User: The target is a MerR-type helix-turn-helix domain-containing protein from Cyanophyceae, and the binder is a nanobody.

Target: MHAGSHSQINNHRLDAIRQLPLEPMEYCRRWVIPQPGKNYRKVCINALAEVTGISPKTIKDWGTNFHRRPKYVTRMLRQADLINQFKQLVVNGIITLPPDFPCE

Starting nanobody: DVQLVESGGGLVQAGGSLRLSCAASGFTISDDNTYWGRQAPGKGREWVSGIFGDSPLTFYADSVKGRFTISRDNAKNTLYLQMNNLKPEDTALYYCARLTYGPGKKDYWGQGTQVTVSS

In silico complex, binder last:
């Protein structure tokens, strides 16, 4: 978080990112690759469980497109999405990490 | 069909300014991440600046930060690069590109517009 006299534009951009929810189904469309012969919904449930720490049983109860999810989940998924996009920028050579960056 | 068409390049003196445009078709520019890259003669491609599709995040290469500004106009489905205080080392073929979400997804890029900065 920036403090002091930073420009209003920069602060609004950071605040806007944190406030943009990402629905579980959109997270899955972005980051969960369908696997031939496997139930895509089950693969999505497992991926959502891994990223949120919420049990697969609980996630199954959010409905077919996960629309009954708790609201806080959409903010967790936004943050995970931003991390995934950052990693994609690194893999594509847009951003470089310092040589000693902890990346385990 | 995804297409990206760059324009606005040209010859400019050092210290000058240019604004590049990239007209996108076949996708909505705010649905994906888009970026500008460049390739100088005899060198590999270099990333210049990017903007996320559904967030206000922008990124700049260190060599252009403070001089270049990426933006987009969603109504025109167009990406822009405002280049100020141009230097001879900015001479390159500039292209815009779409980076789709997800591992293993492929980039789509245009043919580019030439920027030449004379001393």
């Amino acid at each position: 978080m920036h403090a002091g006299s930073h420009s209003q534009i920069n602060n609004h951009r950071l605040d806007a990112i944190r406030q943009l929810p990402l629905e579980p189904m959109e997270y899955c469309r972005r980051w969960v690759i369908p696997q031939p012969g496997k139930n895509y919904r089950k693969v999505c449930i497992n991926a959502l469980a891994e990223v949120t720490g919420i049990s697969p049983k609980t996630i199954k109860d959010w409905g077919t497109n996960f629309h009954r999810r708790p609201k806080y989940v959409t903010r967790m998924l936004r943050q995970a999405d931003l991390i995934n996009q950052f990693k994609q920028l690194v893999v594509n050579g847009i951003i470089t990490l310092p040589p000693d960056f902890p990346c385990e | 069909d995804v297409q990206l068409v760059e324009s606005g390049g040209g010859l400019v003196q050092a210290g000058g300014s240019l604004r590049l445009s990239c007209a996108a078709s076949g996708f909505t520019i705010s649905d994906d991440n888009t970026y500008w890259g460049r390739q100088a003669p005899g060198k590999g491609r270099e990333w210049v600046s990017g903007i996320f599709g559904d967030s206000p995040l922008t990124f700049y290469a260190d060599s252009v930060k403070g001089r270049f500004t990426i933006s987009r106009d969603n109504a025109k489905n167009t990406l822009y690069l405002q280049m100020n205080n141009l230097k001879p080392e900015d001479t390159a073929l500039y292209y815009c590109a779409r980076l789709t979400y997800g591992p293993g997804k492929k980039d789509y890029w245009g043919q580019g517009t030439q920027v030449t900065v004379s001393s």

What is the site like?

Advisor: It is largely helical. The target offers hydrophobic side chains (I17, W31, L82, L89, I94), arginines (R29, R30, R78) and amides (Q85, Q88, N92). Every structure and binding change here is a computed prediction rather than an observation. Numbering is sequential along each chain, not by an antibody scheme, and each design is compared with the template, the best design so far.

User: What does F59->R + D107->E do to the nanobody?

Advisor: It ranks lower than the start. The edits replace a CDR2 aromatic ring with a positive charge and lengthen a CDR3 acid. Neither nanobody is placed reliably on the target, so contacts cannot explain the drop.

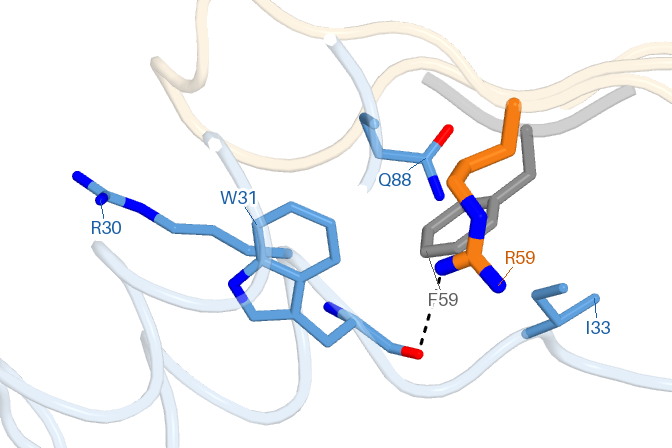
F59->R near target R30, W31, I33 and Q88, with the old binder overlaid on the new pose, the old side chain gray, the new one orange and target residues blue. The close-ups each come from a single predicted structure, whose polar contacts are dashed; the discussion ignores those that don't recur across predictions.

User: And D54->I + P103->L?

Advisor: That is predicted to be harmful. CDR2 loses a negative charge and CDR3 a rigid proline, both for hydrophobic residues, and the binding position remains uncertain.

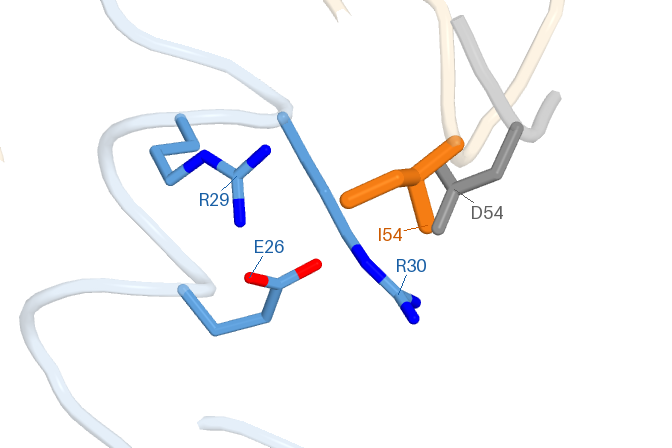
D54->I near target E26, R29 and R30, with the old binder overlaid on the new pose.

User: What about D54->E + G102->A?

Advisor: Predicted binding is weaker. Each edit adds just one carbon, in CDR2 and CDR3 respectively, but there is no dependable pose to show which matters. The start remains the template.

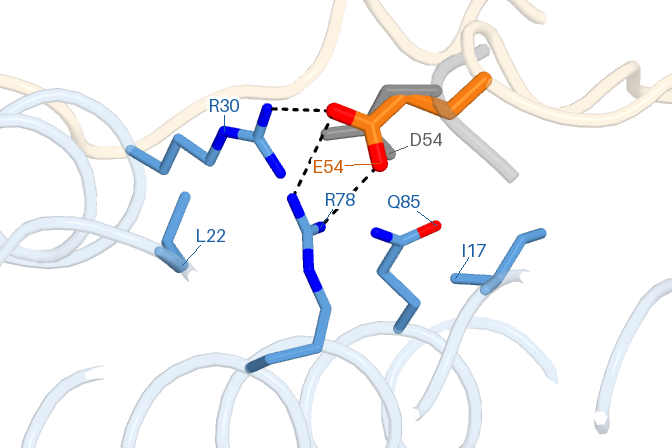
D54->E with target I17, L22, R30, R78 and Q85.

User: How does S55->I + P56->D fare?

Advisor: It ranks higher and becomes the template. The nanobody now has a credible pose, in which CDR2's I55 rests against target I17 and L82, while D56 forms a backbone hydrogen bond with target R13. Isoleucine plausibly covers that hydrophobic patch better than a small, polar serine could, though neither edit is tested alone.

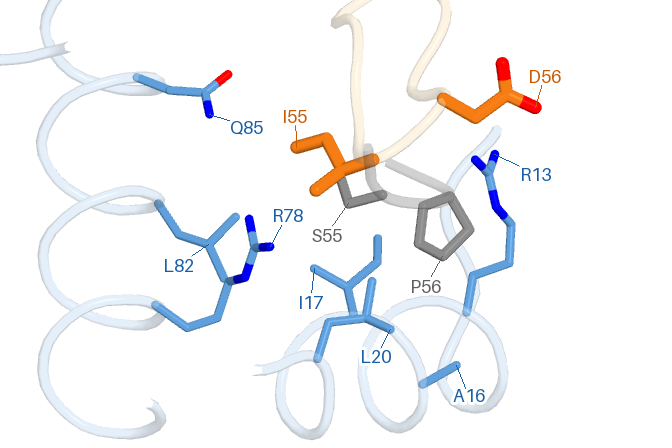
S55->I + P56->D with target residues including R13, I17, L20 and L82.

User: What happens with F52->T + Y101->S?

Advisor: The pair is predicted to be very damaging. In the template, CDR2's F52 lies against target Q85 and L89, and CDR3's Y101 against target R30, W31 and Q85. With small polar residues replacing both rings, the pose becomes uncertain, probably because too much packing surface is gone.

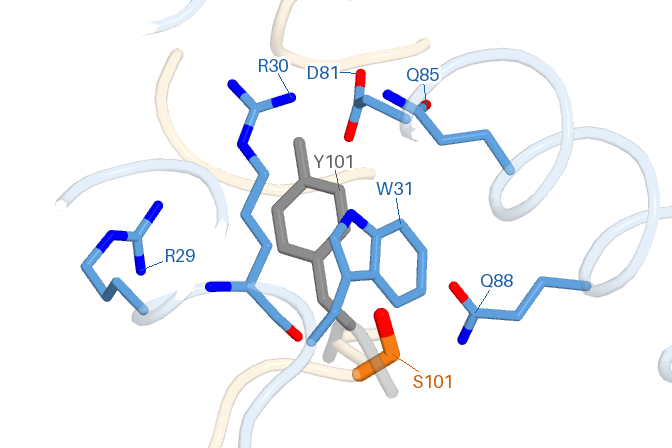
Y101->S near target R30, W31 and Q85, with the variant overlaid on the template's pose.

User: And F59->E + Y101->Q?

Advisor: This ranks far lower. Binder F59 sits against target L89, I94 and I95, hydrophobic surroundings that should suit a charged glutamate poorly. The Y101 ring goes too, so the cost cannot be divided, and the variant has no reliable placement.

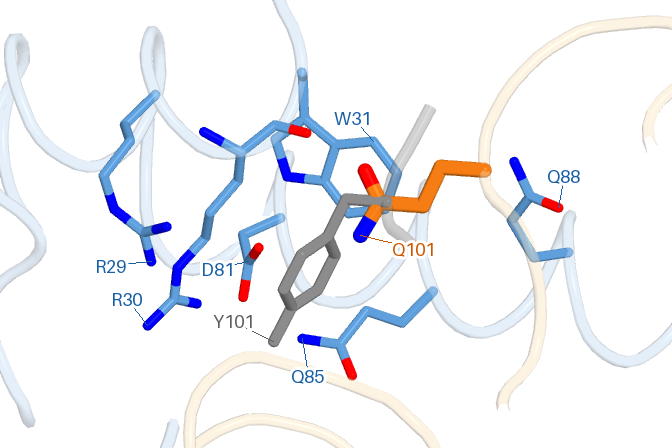
Y101->Q with target residues including R30, W31 and Q85.

User: What comes of L99->I + Y101->W?

Advisor: Binding is predicted to weaken. Binder L99, in CDR3, only grazes target Q88, N92 and I94 in the template. Isoleucine branches closer to the backbone and tryptophan is larger than tyrosine, so either might disturb the fit, but the new pose is too uncertain to tell.

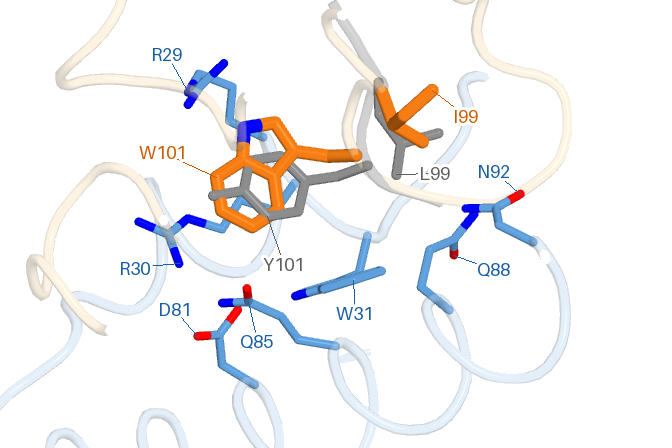
L99->I + Y101->W with target residues including R30, W31, Q88 and N92.

User: How about D32->E + F52->L?

Advisor: It is predicted to be advantageous, and both edits join the template. In CDR1, D32 hardly reaches target R29, whereas the longer E32 forms a salt bridge with it. Binder L52 keeps the contact with target L89 but gives up Q85. The added reach, the smaller residue at 52, or both could account for the gain.

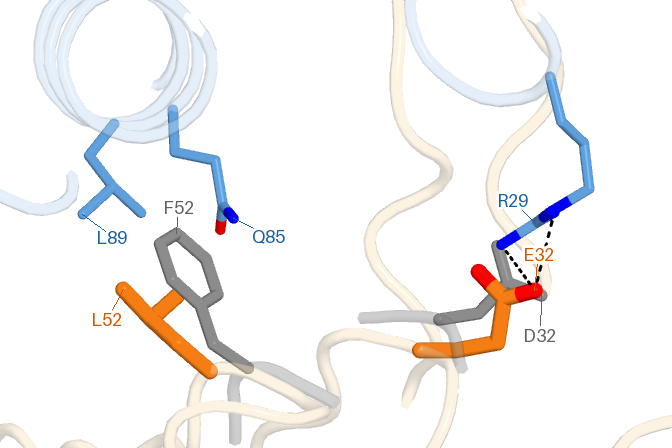
D32->E + F52->L with target R29, Q85 and L89.

User: What does I29->L + L52->F give?

Advisor: It ranks lower. Binder position 29, in CDR1, makes no consistent target contact with either residue. Phenylalanine at 52 regains target Q85 alongside L89, so the contacts do not explain the decline.

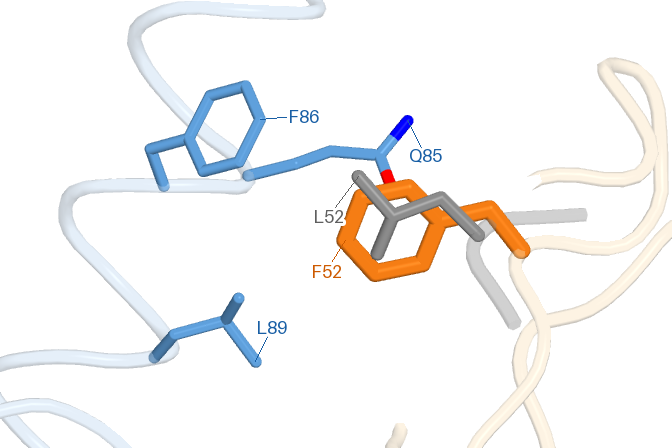
L52->F with target Q85, F86 and L89.

User: And D56->P + D107->P?

Advisor: Predicted binding is stronger, making this the new template. Neither aspartate has a lasting target contact in the preceding one. The restored P56 brushes target L20, and P107 in CDR3 settles against target N92.

Elsewhere, binder E32 loses its salt bridge to target R29, L52 its packing with target L89, and Y101 a hydrogen bond to target R30. The prolines may compensate by stiffening their loops, but that is an inference.

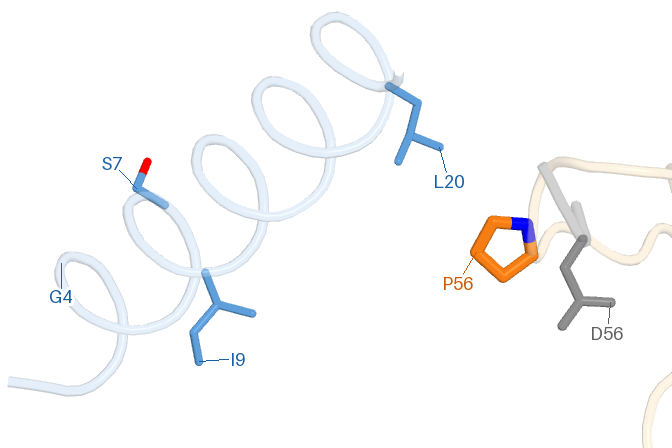
D56->P with target G4, S7, I9 and L20.

User: What is the result of D54->M + G102->T?

Advisor: It is predicted to be very harmful. In the template, binder D54 forms salt bridges with target R30 and R78, which neutral methionine cannot do. Binder G102 makes backbone hydrogen bonds with target Q88 and the main chain of R30, a close approach that a branched threonine may obstruct. The variant cannot be placed with confidence.

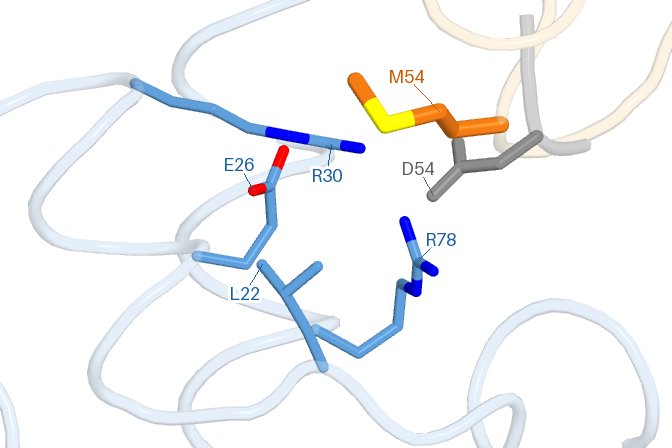
D54->M near target L22, E26, R30 and R78, with the variant overlaid on the template's pose.

User: How does E32->A + Y101->G compare?

Advisor: It ranks far lower, and its pose is uncertain. Binder E32 has no persistent target contact in this template, while Y101 lies against target R30, W31 and Q85. Losing that whole side chain, and loosening CDR3 with glycine, is the likelier cause.

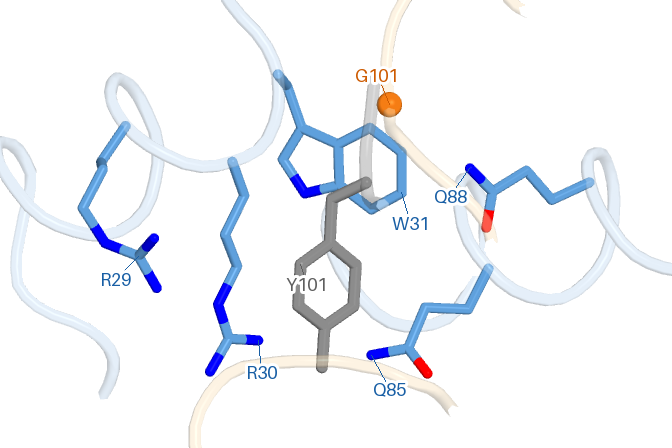
Y101->G with target residues including R30, W31 and Q85.

User: What about D54->L + L57->Y?

Advisor: Predicted binding is much weaker. Leucine is roughly aspartate's size, but it loses the salt bridges to target R30 and R78 and finds no stable replacement. Also in CDR2, binder position 57 trades target I17 for N10 and L14. The missing charge is a plausible cause, though that shift may contribute.

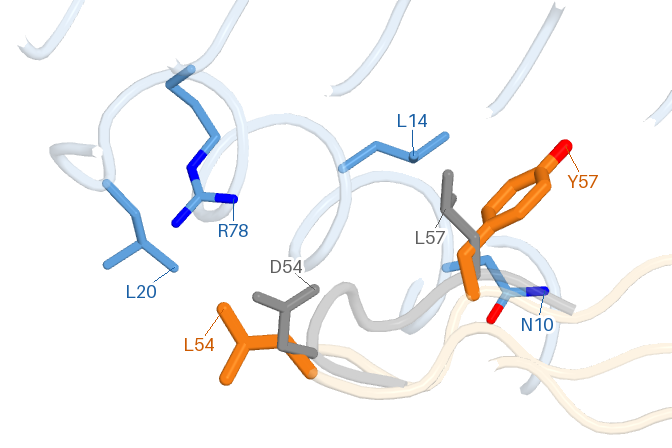
D54->L + L57->Y near target N10, L14, L20 and R78, with the old binder overlaid on the new pose.

User: And Y35->V + P56->V?

Advisor: These edits are predicted to be damaging. CDR1's Y35 covers target L89 and I94, which valine seems too short to reach. Binder V56 swaps a light touch on target L20 for a backbone hydrogen bond with R13. Binder L52 also regains target L89, and L99 moves from target Q88 to I94, but these contacts apparently do not make up the loss.

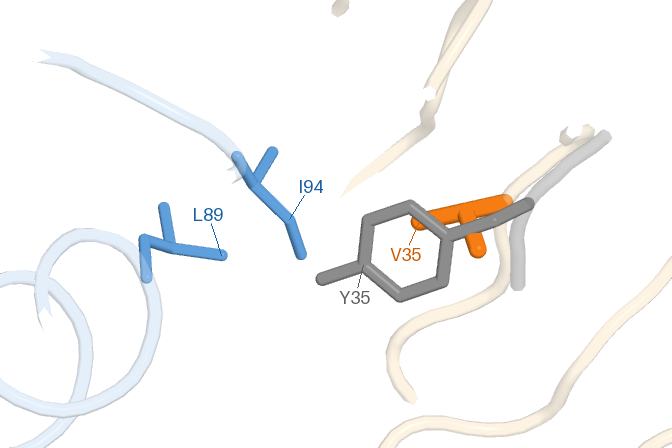
Y35->V with target L89 and I94.

User: Where does N33->I + Y101->F land?

Advisor: It ranks below the template. In CDR1, N33 hydrogen-bonds to target Q85, whereas isoleucine only packs against Q85 and L89. Binder F101 keeps the tyrosine's packing partners.

Binder W47 and L52 gain contact with target I95 and Q85 respectively, but Y35 loses target L89, and D54 comes near the like-charged target D81. The lost hydrogen bond or this rearrangement could be responsible.

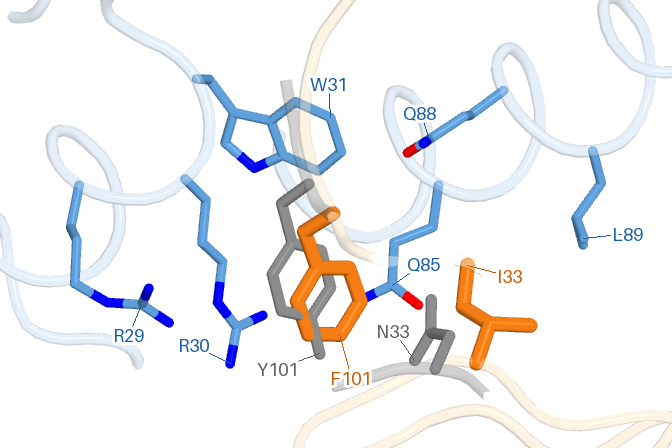
N33->I + Y101->F with target residues including R30, W31, Q85 and L89.

User: What does Y35->V + P107->L do?

Advisor: It is predicted to be highly damaging. Binder position 35 again loses target L89 and I94, and 107 loses target N92, although binder F59 picks up L89. The drop exceeds that of the other V35 design, which suggests that P107 matters, but those designs also differ at 56.

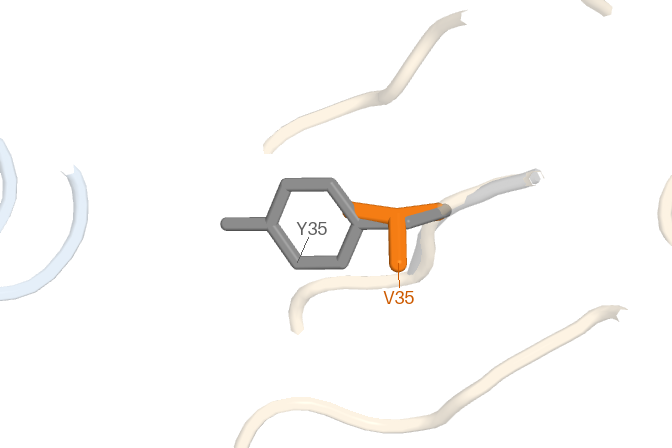
Y35->V, with the old binder overlaid on the new pose and no target residue near enough to draw.

User: How about Y101->F + G102->F?

Advisor: The design ranks far lower. Binder F101 retains the ring's packing and makes a backbone hydrogen bond with target Q88. F102 leans on target R30 but loses glycine's backbone bonds to R30 and Q88. Extra bulk seems a poor exchange for those bonds.

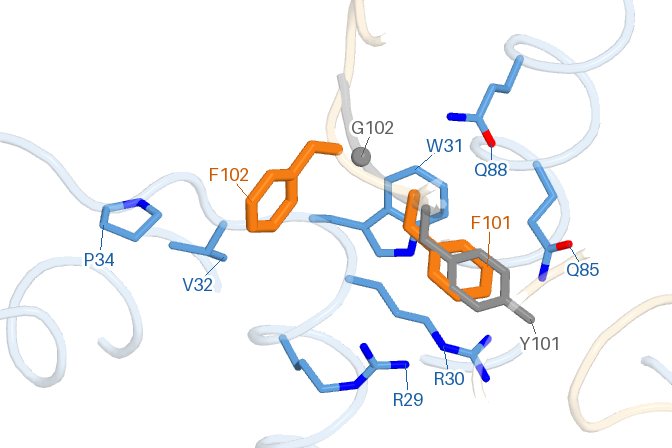
Y101->F + G102->F with target residues including R30, W31, P34 and Q88.

User: And Y101->Q + K106->Q?

Advisor: Weaker binding is predicted. Binder Q101 still meets target R30, W31 and Q85, position 106 in CDR3 loses a faint contact with target N92, and F59 gains target L89. A flexible glutamine probably fills the space less well than a flat ring, even with the same neighbours.

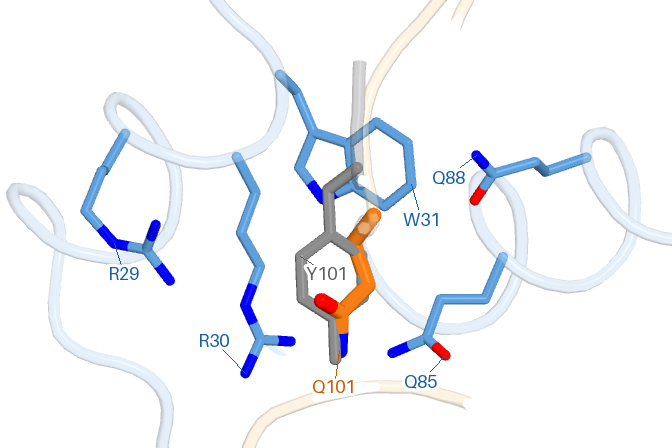
Y101->Q with target R29, R30, W31, Q85 and Q88.

User: What happens with Y101->H + G102->L?

Advisor: Predicted binding is far weaker. Binder H101 keeps the same packing partners and gains a backbone hydrogen bond with target Q88. L102 holds the main-chain bond to target R30 but loses its own to Q88. Such modest changes hardly explain the size of the drop, though the loop may need glycine's small size or backbone freedom.

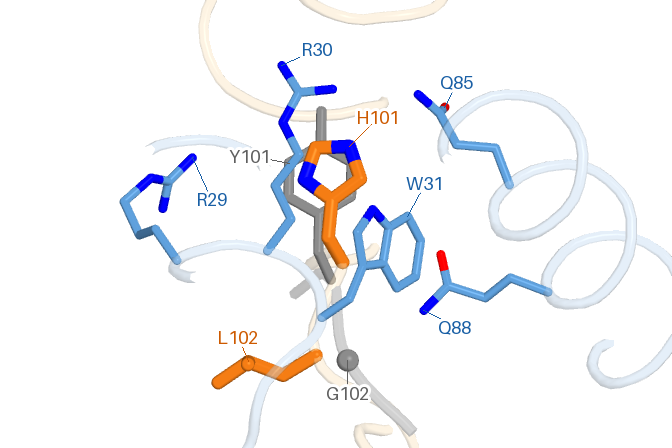
Y101->H + G102->L with target residues including R30, W31 and Q88.

User: Which design is best overall?

Advisor: The template that results from D56->P + D107->P ranks highest, far above the start. Its net edits are D32->E + F52->L + S55->I + D107->P, since position 56 returns to proline. Its interface is predicted with moderate confidence.

Final nanobody: DVQLVESGGGLVQAGGSLRLSCAASGFTISDENTYWGRQAPGKGREWVSGILGDIPLTFYADSVKGRFTISRDNAKNTLYLQMNNLKPEDTALYYCARLTYGPGKKPYWGQGTQVTVSS

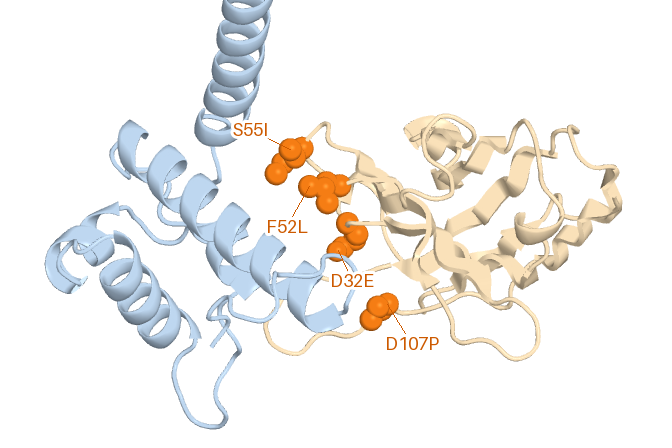
The final complex, with the target pale blue, the binder pale orange and the side chains that differ from the start as orange spheres.

User: What does this target want from a binder?

Advisor: The predictions favor hydrophobic packing around well-placed polar contacts, although paired edits leave each residue's share an inference. In CDR2, they favor aspartate at 54 for target R30 and R78, with aliphatic I55 and L57 against target I17, and I55 also reaching L82. In CDR1, they favor a hydrogen-bonding N33 for target Q85 and a large ring at 35 over target L89 and I94, with framework W47 also meeting I94.

In CDR3, the preference is for tyrosine at 101 against target R30, W31 and Q85, then glycine at 102 for backbone bonds to R30 and Q88. Binder P103 rests on target W31 and I33, L99 on target Q88 and N92, and P107 on N92. Binder T100 and K105 add backbone bonds with target Q88 and N92 respectively.

The edits to avoid are replacing the binder's D54 or Y101, shortening Y35, and adding a side chain at G102. Every design containing one ranks lower, even when the replacement is chemically similar.